# Shaping a minibinder for a Delftia SMI1/KNR4 family protein

A loop tyrosine stands out at this site on the target, an SMI1/KNR4 family protein from Delftia. Both helices of the 64-residue starting minibinder reach it.

Target sequence: MTNIHSLMLNYQREMKNIGEMIGFPSAAKVINENKIYAIDGVTKYDLSPMLRDRFIFCDRWDDFYLSQNMLSLDEINSFPYNAKLVEWISLRKENWDHVPPESVGDSFCSIFSFNPYEPEEIYIDWSDSRKEPTIWHCAQSDYYKYDNLEEFFMEISKI

Starting binder: MLSLTEAEKELGKFYLELLIFFYQLKKRGELTEEQEEAYEEVKEAYKEWREATGERRRAFRRRR

The predicted pose of the binder on its target:
């Protein structure tokens, strides 16, 4: 259906080829939920085909990219009740690290991955009402935009 | 190397935990003058840690 599975495998291969030590994707879990929450904790979106295939590939993936942890659907959907993550995001905003981008808003943003060591997250941006949401990589005050999840994986696989 | 070393991870966590501690006090209006000074010093130290550990990652991100 989508190219996500092959792109995530290719990303692993490319990182191995350059000697970059990344973590291993977990086993996938059966997806019982078709919805994904925004970080506001109340707004929900349908899983896009690419996001569904991402969760079919693996449940979570620690240290997948630049020390970030790719979160499980359960973790994403429980985000408002994860006091530690909420506090870490708030602290990062307080210290000039704007996540998500100011123009997107909390009702249009789901968290995709989280760096537990420095202010860096990847967000799913639902604001454009497209079939596949935009991906924002937010690293301190730097923002990198990808038109969809396939483009994200294609671009991070390049050396 | 793009990944953080174990020593870098430990120090980053230490600074982040201190910043969370001061942030909680700040939210409650409980920072003393001395604690406010300490908070600013930890923010500066964490900024320096981010600069030291992130230079190659920032260069990598900019090239894309």
């Amino acid at each position: 259906m989508t190219n996500i599975h092959s792109l995530m495998l290719n990303y692993q291969r490319e990182m191995k080829n350059i000697g970059e030590m990344i973590g291993f994707p977990s086993a996938a879990k059966v997806i019982n939920e078709n919805k994904i929450y925004a970080i506001d904790g109340v707004t929900k979106y349908d899983l896009s085909p690419m996001l569904r295939d991402r969760f079919i590939f693996c449940d979570r993936w620690d240290d997948f990219y630049l020390s970030q942890n790719m979160l499980s659907l359960d973790e994403i959907n429980s985000f408002p009740y994860n006091a530690k993550l909420v506090e870490w995001i708030s602290l990062r905003k307080e210290n000039w690290d704007h996540v998500p981008p100011e123009s997107v808003g909390d009702s249009f943003c789901s968290i995709f991955s989280f760096n537990p060591y420095e202010p860096e997250e990847i967000y799913i941006d639902w604001s454009d009402s497209r079939k596949e949401p935009t991906i924002w990589h937010c690293a301190q005050s730097d923002y990198y935009k990808y038109d969809n999840l396939e483009e994200f994986f294609m671009e991070i696989s390049k050396i | 190397m793009l990944s953080l070393t174990e020593a870098e991870k430990e120090l980053g966590k230490f600074y982040l935990e201190l910043l969370i501690f001061f942030y909680q006090l700040k939210k409650r209006g409980e920072l003393t003058e001395e604690q406010e000074e300490a908070y600013e010093e930890v923010k500066e130290a964490y900024k320096e840690w981010r600069e030291a550990t992130g230079e190659r990652r920032r260069a990598f991100r900019r090239r894309r």

Structures and outcomes here are computed, with each edit's effect inferred from a predicted interface rather than measured. Each variant is built on and compared with the reference, the best design so far. Its edits carry forward only if it becomes the new reference.

## The second helix and the chain ends

What does S3->T + R58->K + F60->R + R61->A do? The variant ranks worse and has no reliable pose. Binder S3 hydrogen-bonds to target E20 and M21, while R61 lies against L66, H137, A139 and Y144 and pairs with E120. Alanine cannot reach that far, a plausible cost, though the edits are not separated.

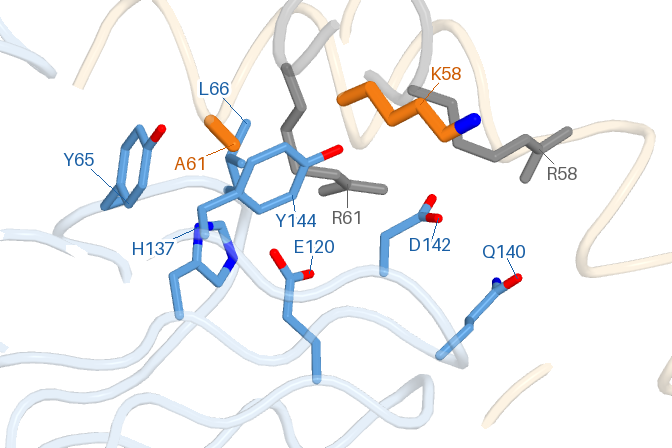
R61->A and R58->K on the reference pose, old side chains gray and new orange, with target L66, E120 and Y144 in blue. Throughout, dashed lines are the polar contacts of just the one model drawn; the description keeps to bonds found in a majority of the models.

What about R64->Q alone? The ranking hardly moves, and the reference stays. The binder's last residue trades contact with target I156 for hydrogen bonds to the E155 and K158 backbones, apparently an even exchange.

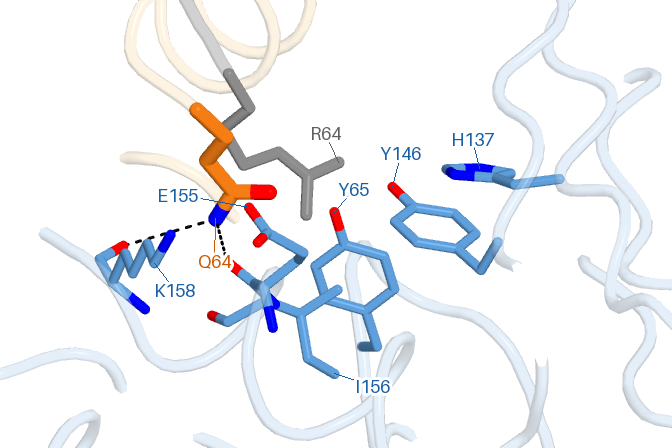
R64->Q beside target E155, I156 and K158.

How does L4->G + Y23->V + R57->S + R64->A fare? The modelled interface deteriorates, and placement becomes uncertain. Every edit shortens a contacting side chain, probably sacrificing binder L4's contact with target Y117, Y23's with L91, R64's with I156 and R57's salt bridge to E118.

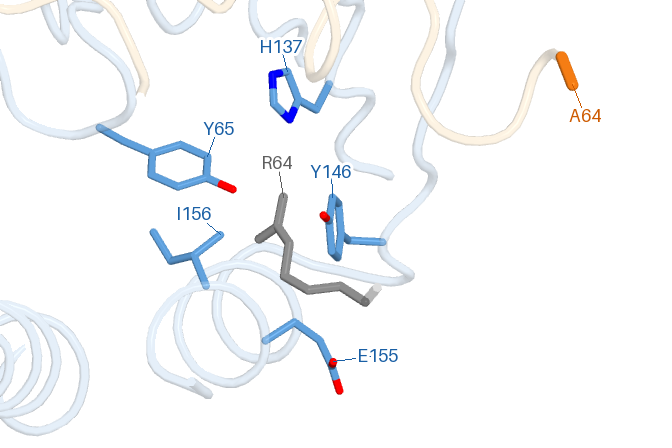
R64->A on the reference pose, near target Y146 and I156.

What follows from R50->I? The modelled interface improves, making this the reference. Binder R50 pairs with target D97 and touches P119, whereas isoleucine nestles against W96, P119 and Q140. The tryptophan and proline rings seem to reward a nonpolar neighbour enough to outweigh the lost salt bridge.

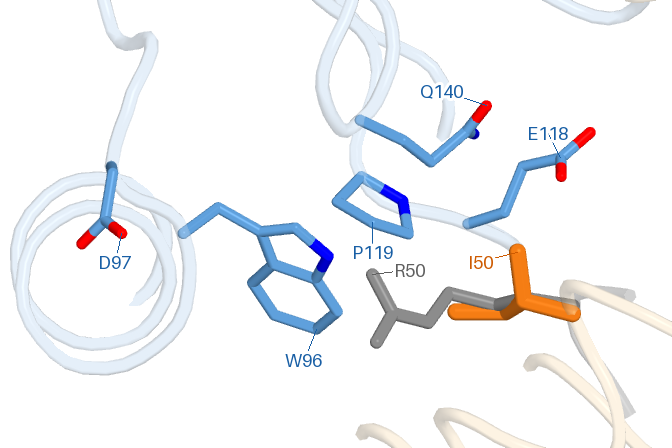
R50->I among target W96, D97, P119 and Q140.

## Around the target's tyrosine and its flanks

Does M1->R + L16->Y + Y46->F + R58->H change anything? It ranks far worse, with no dependable pose. Binder L16 fits against target W88 and Y117, where tyrosine may be too bulky. Phenylalanine at 46 lacks the hydroxyl that presumably bonds to Y117's backbone. Either could contribute.

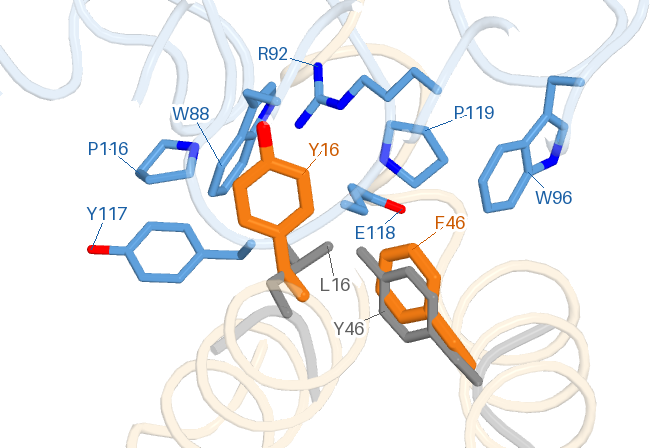
L16->Y and Y46->F on the reference pose, with target W88, W96 and Y117.

Where does K26->F + I50->M + R61->Q + R64->S land? It ranks worse. Binder M50 keeps isoleucine's partners, but positions 26 and 61 lose salt bridges to target E94 and E120, and 64 loses hydrogen bonds to Y65 and Y146. Q61's new bonds to Y65 and H137 apparently do not compensate.

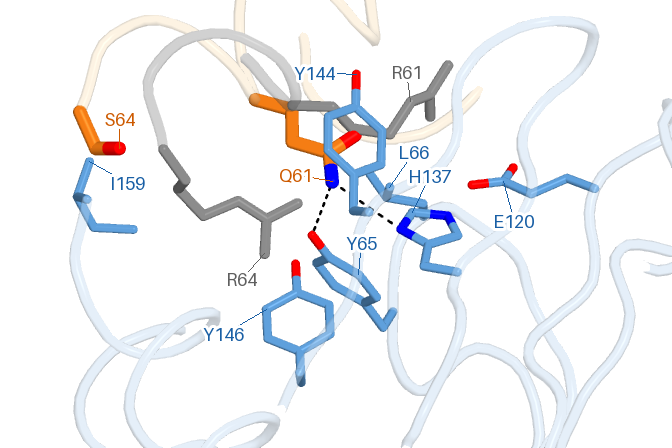
R61->Q and R64->S near target Y65, E120, H137 and Y146.

What happens with K9->N? The modelled interface deteriorates sharply, and the binder cannot be placed with confidence. K9, on its first helix, lies along target Y117 and forms a salt bridge with D63. Short, neutral asparagine probably does neither job.

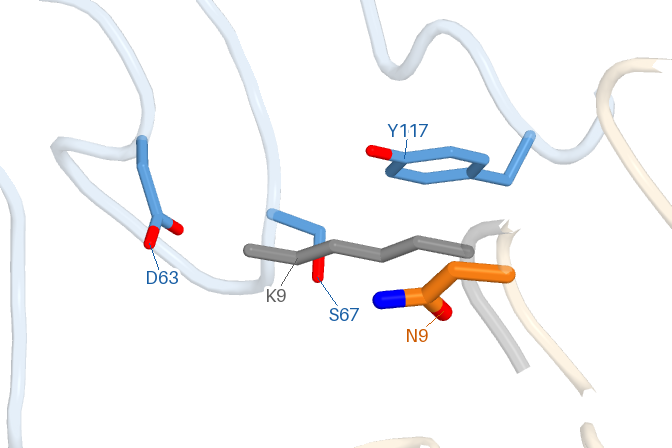
K9->N beside target D63, S67 and Y117.

And S3->D + K43->R? This ranks far worse, leaving the pose unresolved. Binder S3 hydrogen-bonds to target E20, which might repel aspartate. Arginine keeps the charge that pairs binder K43 with target E94, but it cannot be cleared of blame.

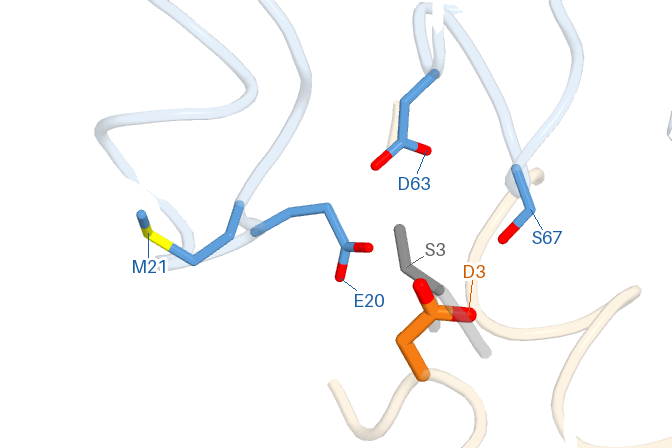
S3->D on the reference pose, near target E20 and M21.

What is the effect of Y39->T? It ranks worse. Binder Y39 only grazes target L91 and E94, and threonine makes no lasting contact. Binder Y23 also leaves L91, suggesting that the ring at 39 supports neighbouring packing.

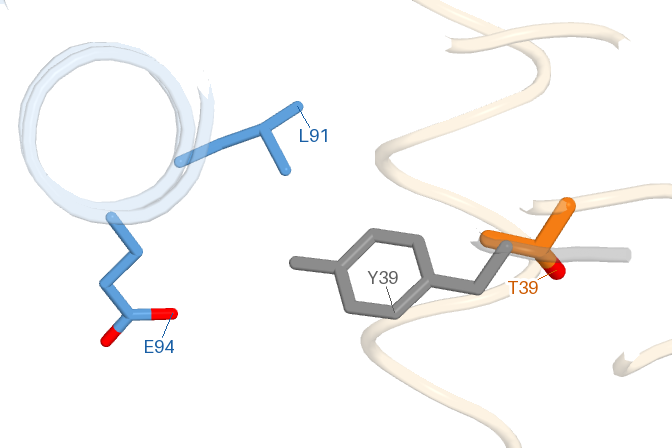
Y39->T opposite target L91 and E94.

How does L2->A + K9->N compare? It ranks far worse, without a trustworthy pose. Alanine trims the binder leucine resting on target E20, but losing K9's hold on D63 and Y117 could explain the result, given that edit's effect alone.

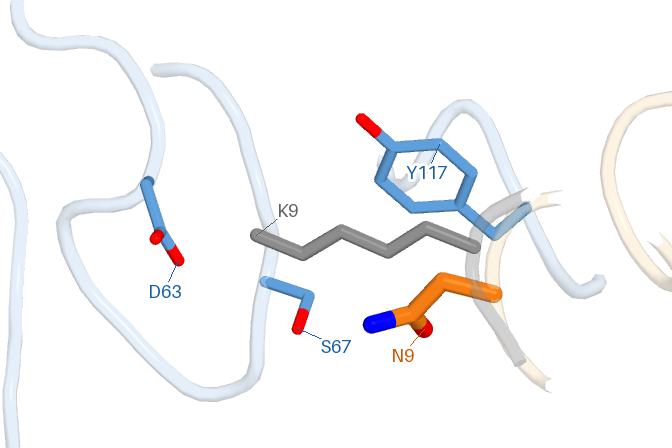
K9->N on the reference pose, with target D63 and Y117.

## The target's acidic loop and helical face

What comes of S3->T + G12->A + K47->R + E55->R? The variant ranks better and becomes the reference. The pose shifts, binder A12 meets target Y117, and R55 and R56 both pair with E118 and E120. T3 and R47 make only light contact. Reversing a negative charge near these glutamates plausibly helps, though no edit is isolated.

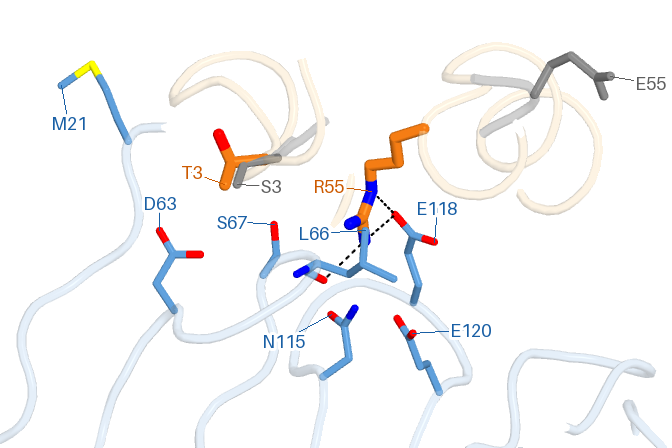
S3->T and E55->R with target M21, L66, E118 and E120.

What does I20->F do? The modelled interface deteriorates. Phenylalanine touches the same target residues as isoleucine, E87, W88 and L91, but the binder shifts and its R55 leaves L66 and E118. The larger ring may be hard to accommodate in this background.

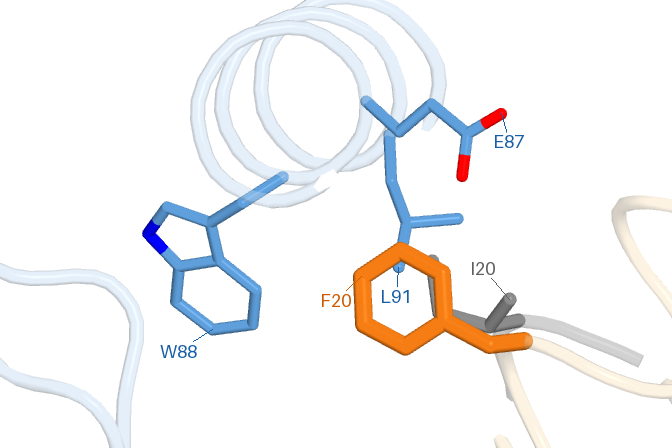
I20->F against target E87, W88 and L91.

How about K9->L + I20->Q + Y23->I + R47->L? It ranks far worse, and no convincing pose emerges. Leucine cannot replace binder K9's salt bridge to target D63, glutamine brings polarity toward W88 and L91, and position 23 loses its ring beside S90. All may matter, while R47 has little contact to lose.

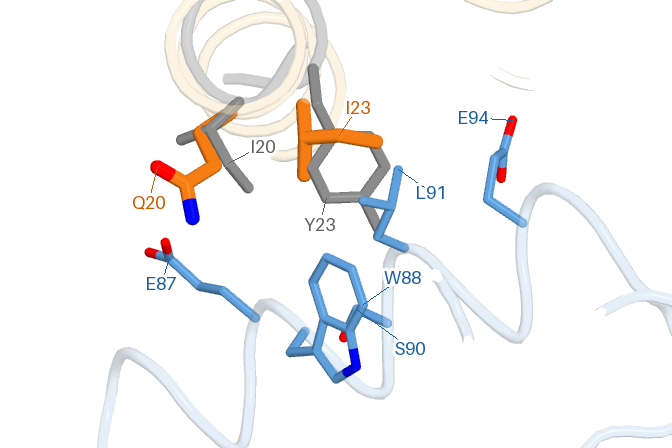
Y23->I and I20->Q near target E87, W88, S90 and L91.

Where does L4->Y + R47->Y rank? Worse than the reference. Binder Y4 gains a hydrogen bond to target E118 but loses the backbone bond to S67, while Y47 leans on W96. Binder R55 also releases L66 and E118, so the gains may not cover the losses.

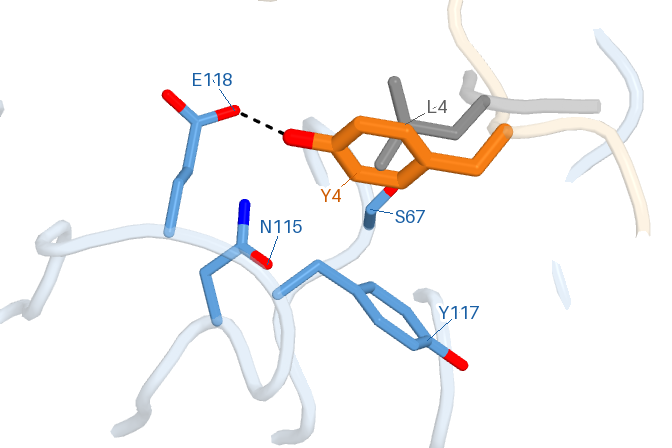
L4->Y beside target S67, Y117 and E118.

What happens under Y39->F + K43->S + R55->F + R56->K? The modelled interface deteriorates. Binder F55 still contacts the target and K56 pairs with D142, but both positions give up salt bridges to E118 and E120, a possible cause. S43 also drops the hydrogen bond to N95, while F39 remains peripheral.

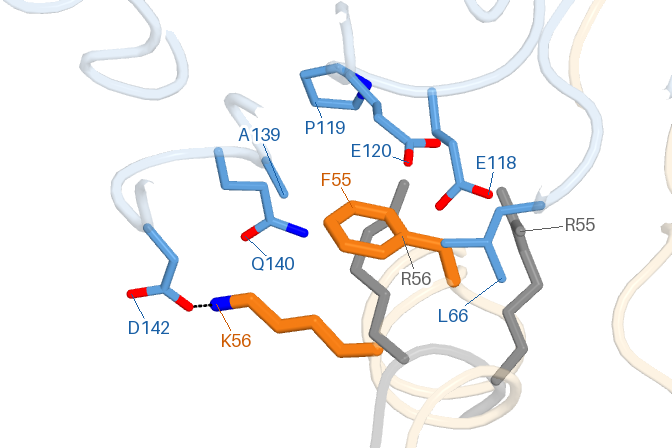
R55->F and R56->K near target E118, E120 and D142, with the old binder laid onto the new pose.

What does T53->V + R64->Q bring? It ranks better and takes over as the reference. Neither old side chain contacts the target steadily, whereas V53 brushes E118 and Q64 rests on I159. Binder K13 and W49 regain target Y117, and T3 bonds to E20. These gains may offset R55 leaving L66 and E118, a loss that is evidently tolerable here.

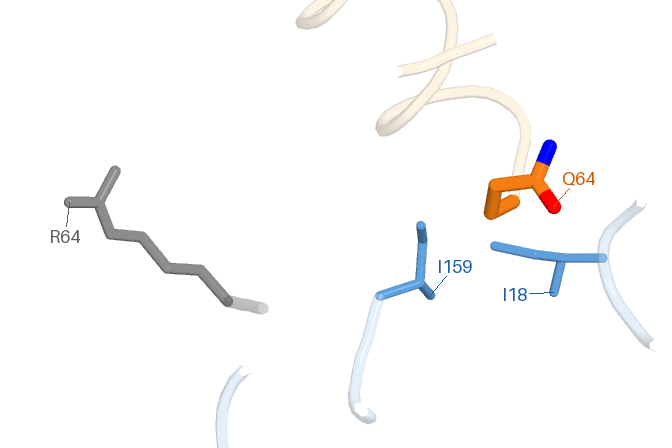
R64->Q near target I18 and I159, with the old binder laid onto the new pose.

How does I20->F + K43->M fare? The modelled interface improves, and both edits enter the reference. Binder F20 keeps isoleucine's partners, while position 43 exchanges a hydrogen bond to target N95 for packing against W96. Binder R47 also settles on W96, and Y23 hydrogen-bonds to S90. Since I20->F alone ranks worse in an earlier background, M43 or the intervening edits may make the difference.

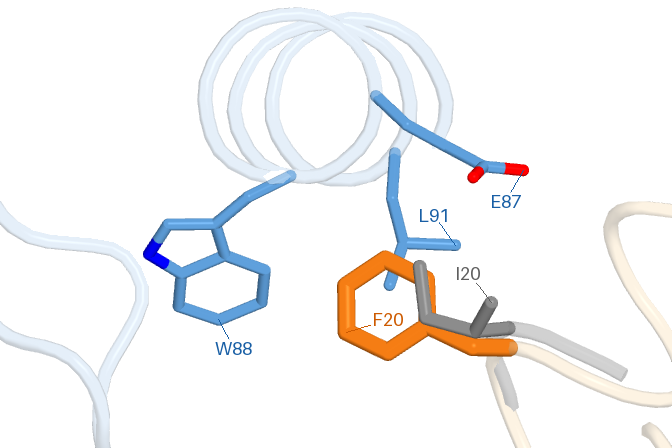
I20->F with target E87, W88 and L91.

And L2->N + M43->Q + F60->I + R61->Y? The variant ranks far worse. Binder residues 2 to 4 lose their backbone hydrogen bonds to target E20 and S67, position 43 leaves W96, and 60 leaves I18. Y61's contact with L66 seems too little to repay these scattered losses.

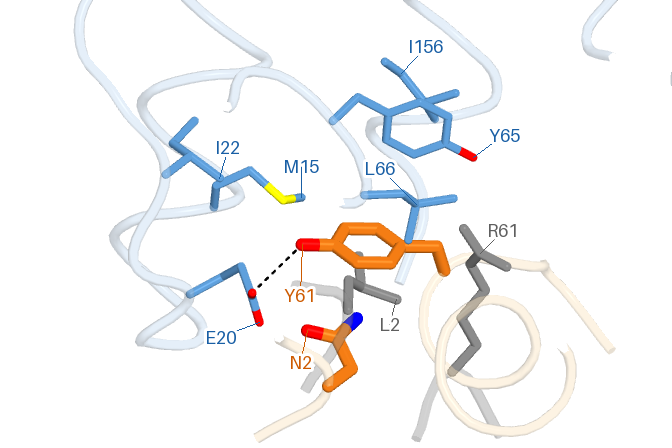
R61->Y and L2->N near target E20 and L66, with the old binder laid onto the new pose.

## The whole interface

The best design carries S3->T + G12->A + I20->F + K43->M + K47->R + R50->I + T53->V + E55->R + R64->Q. It ranks far better than the start, and its interface is confidently predicted.

Final binder: MLTLTEAEKELAKFYLELLFFFYQLKKRGELTEEQEEAYEEVMEAYREWIEAVGRRRRAFRRRQ

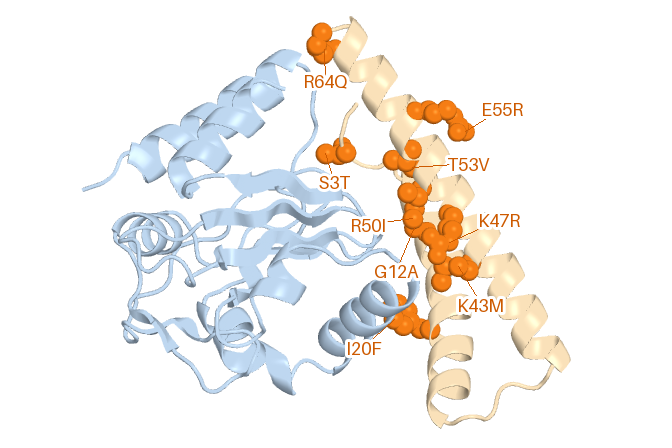
The final complex, target pale blue and binder pale orange, with side chains that differ from the start as orange spheres.

What does this target want from a binder? The predictions favor surrounding target Y117 with binder L4, K9, A12, K13, L16 and W49, while Y46 bonds to its backbone. Single edits give the clearest support for lysine at 9, reaching target D63, isoleucine at 50, against W96 and P119, and tyrosine over threonine at 39.

With less certainty, they favor hydrophobic side chains at binder 20 and 43, facing target W88, L91 and W96, and tyrosine at 23 beside S90. Positive charges at binder 26, 27 and 57 complement target E94, E87 and E118, while the binder's opening loop offers its backbone to E20 and S67.

They disfavor replacing K9, shortening several contacting side chains together and, tentatively, placing an acid at binder 3. Extra bulk at 20 is best judged together with the surrounding sequence.